Researcher: This site on nicotinic acid mononucleotide adenyltransferase from Allomuricauda eckloniae mixes aromatic rings and valines with lysines, so a binder must cover greasy patches while accommodating positive charge.

The target is: MQLEMKRSLLIISLSLISFTTKAQDSNTYIQNDAAMFSNRYIFNSDGTFKHFFITDDGQVWYGRGNYFNKGKYRTLYFKDADTTMNEYNGWRIHYETNFQRVLVKKGYGFKSFEKNSNTGKPGVRLKKTAPN

The starting 94-residue minibinder is: QTLGQFINDAINVLVEGAFSAEDEDEKFEKLVDFFKQKGADISKDTKKEITSDLIEFFEADEKEEEDEDDSEEDKRAAKRILSLLRRYKEFLSQ

Modelled complex:
């Protein structure tokens, strides 16, 4: 009885240690070759994300929602607008809502079919930013 | 809906199909229905162009083996996606 409780507490503690030390995808990914704009994805460990596309002239596209992984494919569900946030640093926000986007894991980053503003053609490579 | 949003929704249909237990004919019918219903205002020529661009995108993924870490399931999923896209391209040519 007491031995079984000690083993159970040890197993629970080991599981918690393993869970807390496991790498999570709560990091920021950016388009490295971006010029005159930024393209940024922020993935949180709770399964939520934010997406910002910001031009040098201050146009802001903002999306948010939930993501799910299936193998190397990450599907982003862009949800509703945040109606309490109409501006970002004084700039009008263009909300990205009610669609899906799939990112394909590639190395330590992703590739995406979204239009590449550098080339005018589909295909963006996203790279993970360095951890703080 | 923008054209970019439609294409991203199409990619999601393909990925869902790649991991689905449905047979390949059911998956293909879903892809055809998606293009018909969500793409009703998109010309046949534009659908052909989209399909060709998607084939190129997923073929480049197979050929650019920068990392050999892909699981067998990921390799099969990629083949299933390309199979459906090539079938749809052929369907559009009829």

Modeller: All structures and binding outcomes here are computed predictions, not measurements. The binder's helix 1 lies across the target's strands, helix 3 meets the target's Phe113, and acidic side chains face its lysines. Substitutions are always in the binder, and the best design so far is the baseline.

Researcher: Are threonine in place of Ile7 and tyrosine in place of Leu54 harmful or helpful?

Modeller: Helpful, by prediction, so this becomes the baseline. Tyr54 takes over leucine's packing against the target's Phe113, while the smaller Thr7 only grazes that ring. Neither can be credited alone.

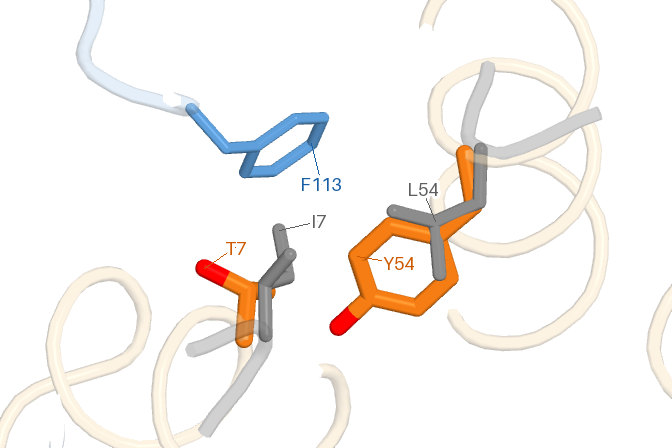
Tyrosine in place of Leu54 and threonine in place of Ile7 by the target's Phe113, with old side chains gray, new ones orange and target residues blue. In every panel, a dashed line is a polar contact in that particular model; only those that persist from model to model count as bonds in the text.

Researcher: Would lysine in place of Ile11, methionine in place of Phe19 and glycine in place of Phe58 raise or lower binding?

Modeller: Most likely lower it sharply. No reliable pose emerges. Ile11 covers the target's Val102 and Phe113, plausibly a poor home for a charge, and Phe19 its Lys70 and Tyr73. Glycine may also weaken helix 3.

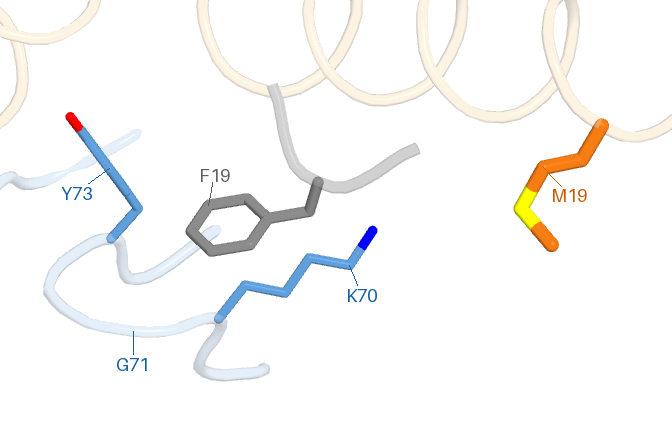
Methionine in place of Phe19, overlaid on the baseline pose, with the target's Lys70, Gly71 and Tyr73.

Researcher: Do asparagine in place of Asp53 and proline in place of Ala78 improve binding, or are they a liability?

Modeller: A large predicted liability. Asn53 gives up aspartate's packing on the target's Phe113 and Pro122. Position 78 hardly meets the target either way, but proline could distort helix 4.

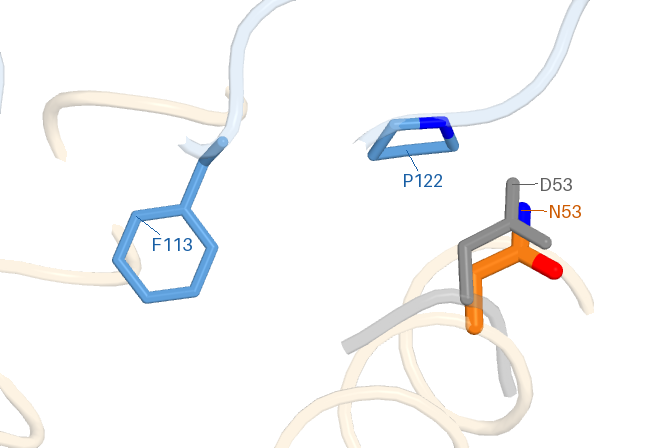
Asparagine in place of Asp53, with the target's Phe113 and Pro122.

Researcher: With isoleucine in place of Asn12, aspartate in place of Glu64, isoleucine in place of Glu65 and glutamate in place of Asp74, would binding remain the same?

Modeller: No, it is expected to fall steeply. Ile12 still packs but cannot hydrogen-bond to the target's Thr75 and Gln100. Salt bridges from position 64 to the target's Lys111 and from 65 to its Lys72 also vanish, so the cost may be shared.

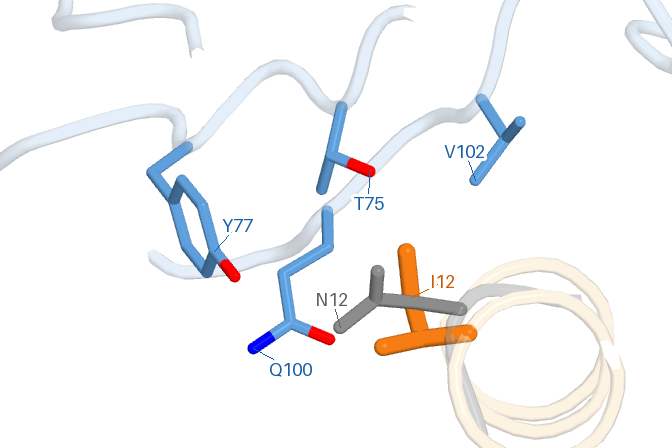
Isoleucine in place of Asn12, with the target's Thr75, Tyr77, Gln100 and Val102.

Researcher: Identify the impact of valine in place of Glu56, valine in place of Phe57 and tyrosine in place of Glu64.

Modeller: Predicted binding strength decreases greatly. Phe57 reaches across the target's Val104, Lys111, Ser112, Phe113 and Gly123, whereas valine touches only its Phe113 and Pro122. Both glutamates' salt bridges to target lysines go too.

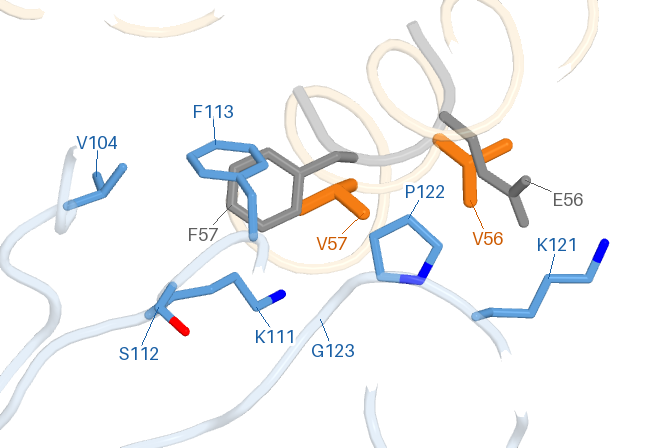
Valines in place of Phe57 and Glu56, with the target's Val104, Lys111, Phe113 and Lys121.

Researcher: Are leucine in place of Ile11 and isoleucine in place of Ala78 neutral?

Modeller: Yes, about neutral in the model, so the baseline stands. Leu11 covers the target's Val102 and Phe113 as isoleucine does, and position 78 still just brushes its Tyr73.

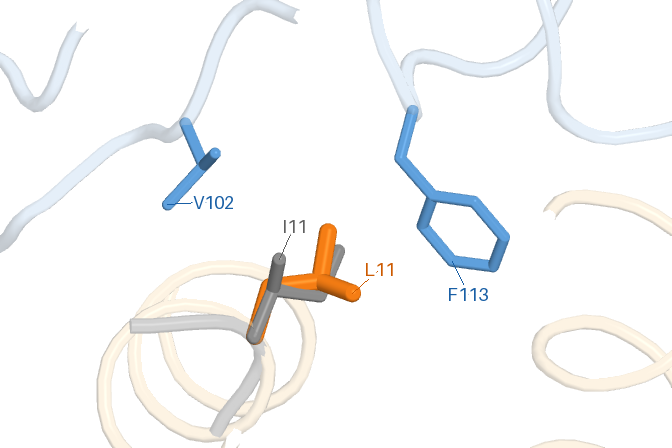
Leucine in place of Ile11, with the target's Val102 and Phe113.

Researcher: Are phenylalanine in place of Tyr54, lysine in place of Phe57, arginine in place of Ala60 and proline in place of Glu65 harmful or helpful?

Modeller: Harmful, the prediction says. Phe54 loses the target's Phe113, Lys57 its Val104, Lys111 and Ser112, and Pro65 the salt bridge to its Lys72. Added positive charge probably suits this lysine-rich surface poorly.

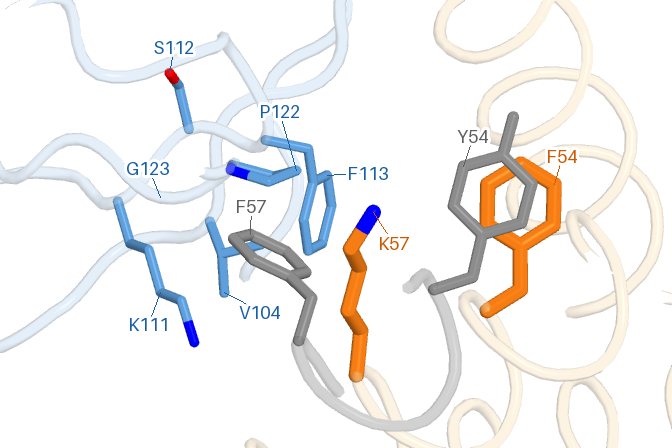
Lysine in place of Phe57 and phenylalanine in place of Tyr54, with the target's Val104, Lys111 and Phe113.

Researcher: Would methionine in place of Ile11, leucine in place of Asn12, leucine in place of Tyr54 and glutamine in place of Asp61 raise or lower binding?

Modeller: Likely neither, and the baseline stays. Met11 and Leu54 preserve the hydrophobic contacts. Leu12 packs without hydrogen bonds, and Gln61 trades a salt bridge with the target's Lys72 for packing on its Val104. Those polar contacts seem dispensable in this combination.

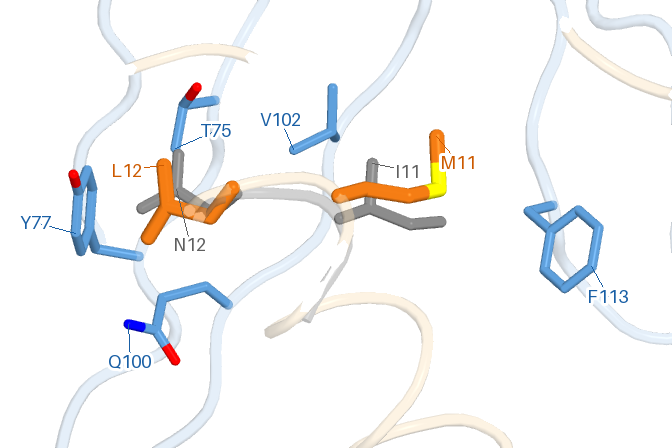
Leucine in place of Asn12 and methionine in place of Ile11, with the target's Thr75, Gln100, Val102 and Phe113.

Researcher: Do alanine in place of Asp9, asparagine in place of Glu16 and leucine in place of Tyr54 improve binding, or are they a liability?

Modeller: They improve predicted binding and are carried forward. Ala9 surrenders contacts with the target's Phe99 and Gln100 backbone, but Asn16 hydrogen-bonds to its Lys70. The binder's Asn8 gains hydrogen bonds to the target's backbone at Val102 and Phe113, and Asn12 to its Tyr77, perhaps because helix 1 settles differently. Leu54 keeps the packing, so tyrosine appears unnecessary.

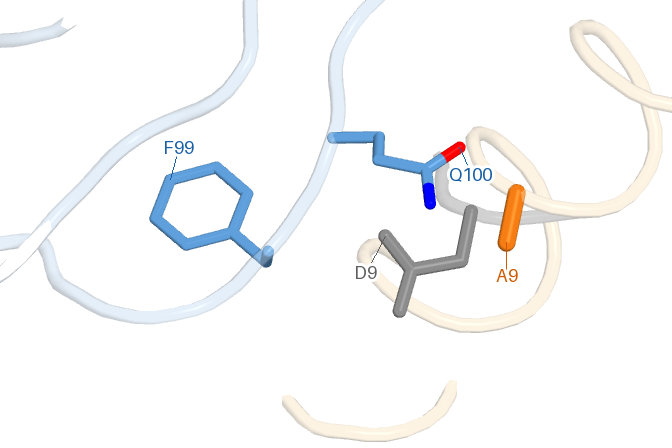
Alanine in place of Asp9, with the target's Phe99 and Gln100.

Researcher: With asparagine in place of Gln5, histidine in place of Phe57, leucine in place of Glu68 and isoleucine in place of Ala77, would binding remain the same?

Modeller: Yes, roughly, as modelled, so none is kept. His57 holds only the target's Phe113, and Leu68 loses the salt bridge to its Lys106. The binder's Phe58 now packs on the target's Tyr73 and Phe113, which may compensate.

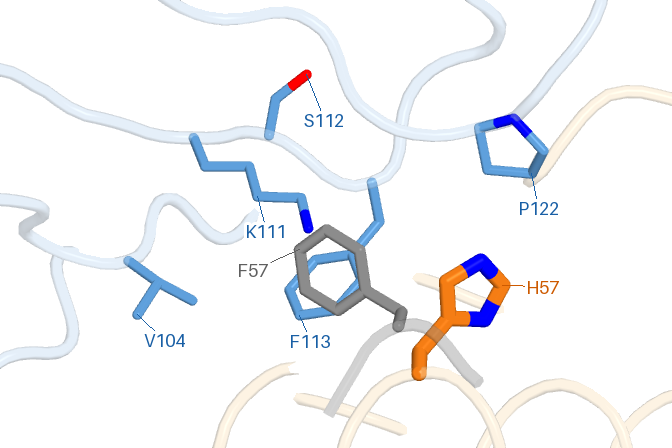
Histidine in place of Phe57, with the target's Val104, Lys111, Ser112 and Phe113.

Researcher: Identify the impact of methionine in place of Asn16, methionine in place of Phe58 and glutamine in place of Glu68.

Modeller: Computed binding strength is essentially unaffected, leaving the baseline. Met16 packs on the target's Lys70 instead of hydrogen-bonding, and Met58 reaches its Phe113. Gln68 drops the salt bridge to the target's Lys106, which again looks expendable.

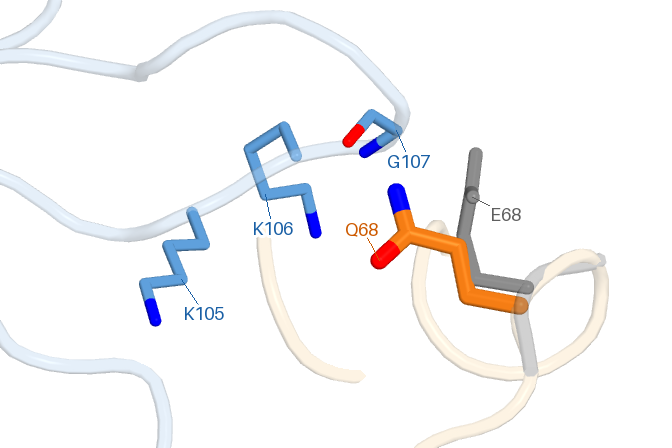
Glutamine in place of Glu68, with the target's Lys105, Lys106 and Gly107.

Researcher: Are aspartate in place of Asn12 and glutamate in place of Asp61 neutral?

Modeller: No, they are predicted to be detrimental. Asp12 keeps hydrogen bonds to the target's Thr75 and Tyr77 but loses the one to Gln100 and the packing on Thr75. Glu61 retains the bridge to the target's Lys72 and adds packing on its Val104. These modest shifts do not identify the cause.

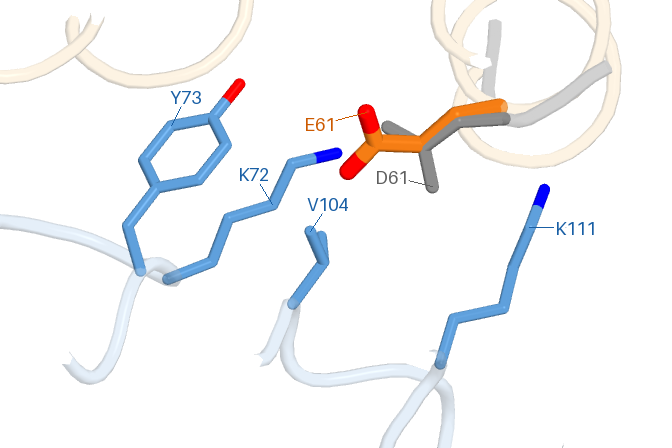
Glutamate in place of Asp61, with the target's Lys72, Tyr73, Val104 and Lys111.

Researcher: Are threonine in place of Asn12, isoleucine in place of Val15, tyrosine in place of Glu68 and threonine in place of Asp74 harmful or helpful?

Modeller: Harmful, in the model. The short, branched Thr12 loses asparagine's hydrogen bonds, Thr74 the bond to the target's Lys72 backbone, and Tyr68 all steady contact. Ile15 additionally reaches the target's Val102, apparently without making up the difference.

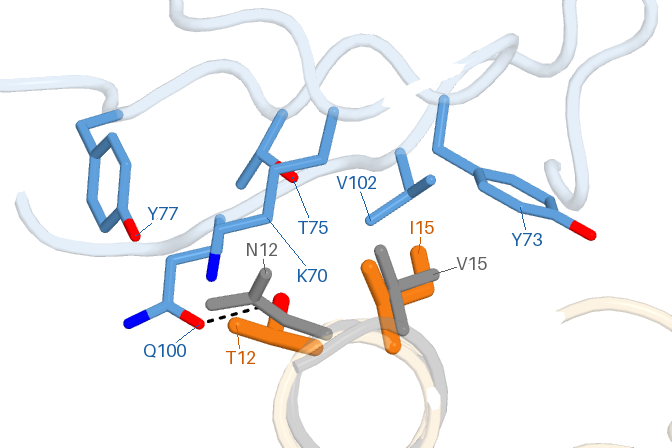
Threonine in place of Asn12 and isoleucine in place of Val15, with the target's Tyr73, Thr75, Gln100 and Val102.

Researcher: Would glutamine in place of Asn8, aspartate in place of Asn12, leucine in place of Gly17 and methionine in place of Glu65 raise or lower binding?

Modeller: Most likely raise it, making a new baseline. Here Asp12 hydrogen-bonds to the target's Thr75, Tyr77 and Gln100, so its fit seems to depend on context. Gln8 keeps the bond to the target's Val102 backbone, though not Phe113's, and Met65 packs on its Lys72. Leu17 makes no steady contact but may stabilize helix 1.

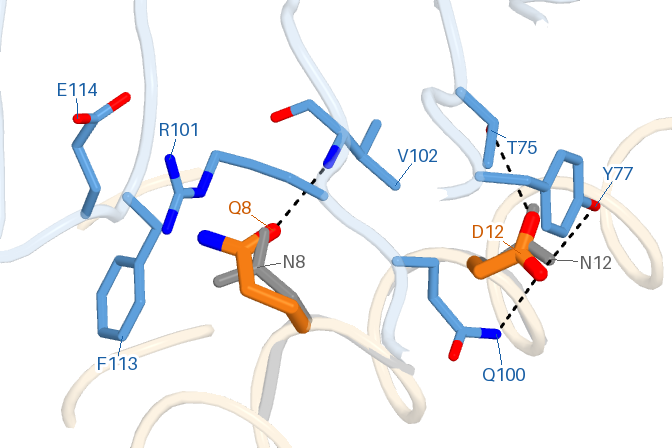
Aspartate in place of Asn12 and glutamine in place of Asn8, with the target's Thr75, Tyr77, Gln100 and Val102.

Researcher: Do isoleucine in place of Val15, asparagine in place of Phe19 and arginine in place of Glu68 improve binding, or are they a liability?

Modeller: A severe predicted liability. Asn19 abandons the ring's packing on the target's Lys70, Gly71 and Tyr73, and Ile15 shifts from its Lys70 to Val102. Arg68 loses the salt bridge to the target's Lys106 and may repel it.

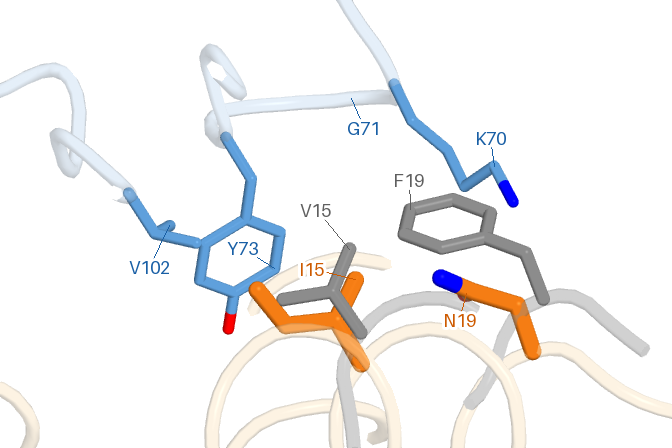
Isoleucine in place of Val15 and asparagine in place of Phe19, with the target's Lys70, Gly71, Tyr73 and Val102.

Researcher: With valine in place of Gln8, phenylalanine in place of Ala9 and leucine in place of Val15, would binding remain the same?

Modeller: No, it is expected to drop sharply, with no dependable pose. Valine's side chain cannot hydrogen-bond to the target's Val102 backbone, and extra bulk at 9 and 15 might crowd the strands, though that is inference.

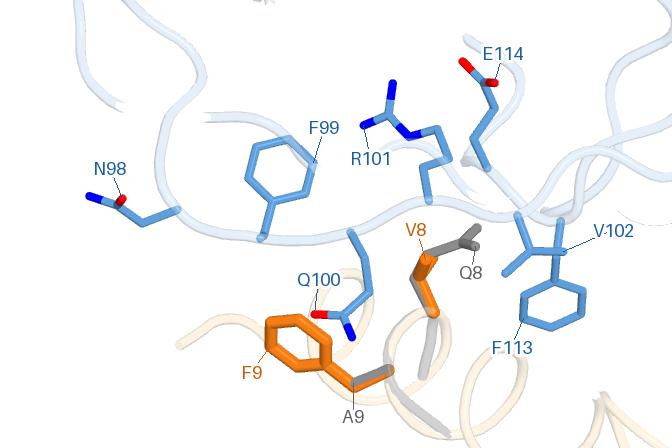
Valine in place of Gln8 and phenylalanine in place of Ala9, overlaid on the baseline pose, with the target's Gln100, Arg101 and Val102.

Researcher: Which design is best overall?

Modeller: The mutant carrying Thr7, Gln8, Ala9, Asp12, Asn16, Leu17 and Met65. Its interface is confidently modelled, and it is predicted to bind far better than the start.

Its sequence is: QTLGQFTQAAIDVLVNLAFSAEDEDEKFEKLVDFFKQKGADISKDTKKEITSDLIEFFEADEKEMEDEDDSEEDKRAAKRILSLLRRYKEFLSQ

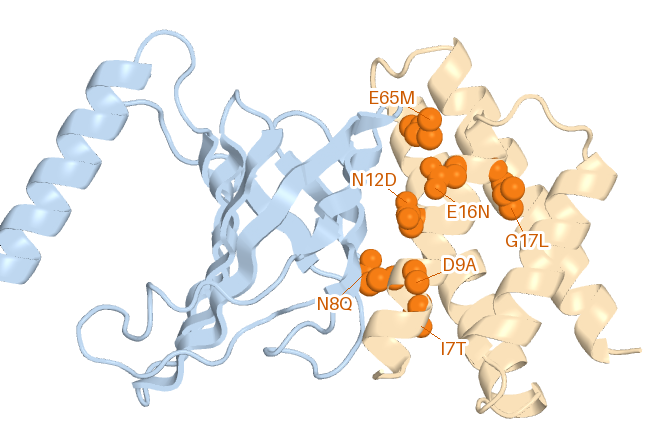
The final complex, with the target pale blue, the binder pale orange and side chains that differ from the start as orange spheres.

Researcher: What does this target want from a binder?

Modeller: The predictions favor a hydrophobic side chain at 11 against the target's Val102 and Phe113, with leucine or tyrosine at 54 and a ring at 57 also meeting Phe113. The binder's Val15 and Phe19 cover the target's Lys70 and Tyr73. Favored designs have an amide at 8 to bond with the target's backbone, a small residue at 9, and asparagine or, in some contexts, aspartate at 12. Acids at 61, 64 and 70 meet the target's lysines, and Asp74 bonds to its Lys72 backbone.

Since substitutions came in groups, the warnings are tentative: avoid added positive charge, proline or glycine within helices, branched isoleucine or threonine at 12, extra bulk at 15, and losing the rings at 19 and 57.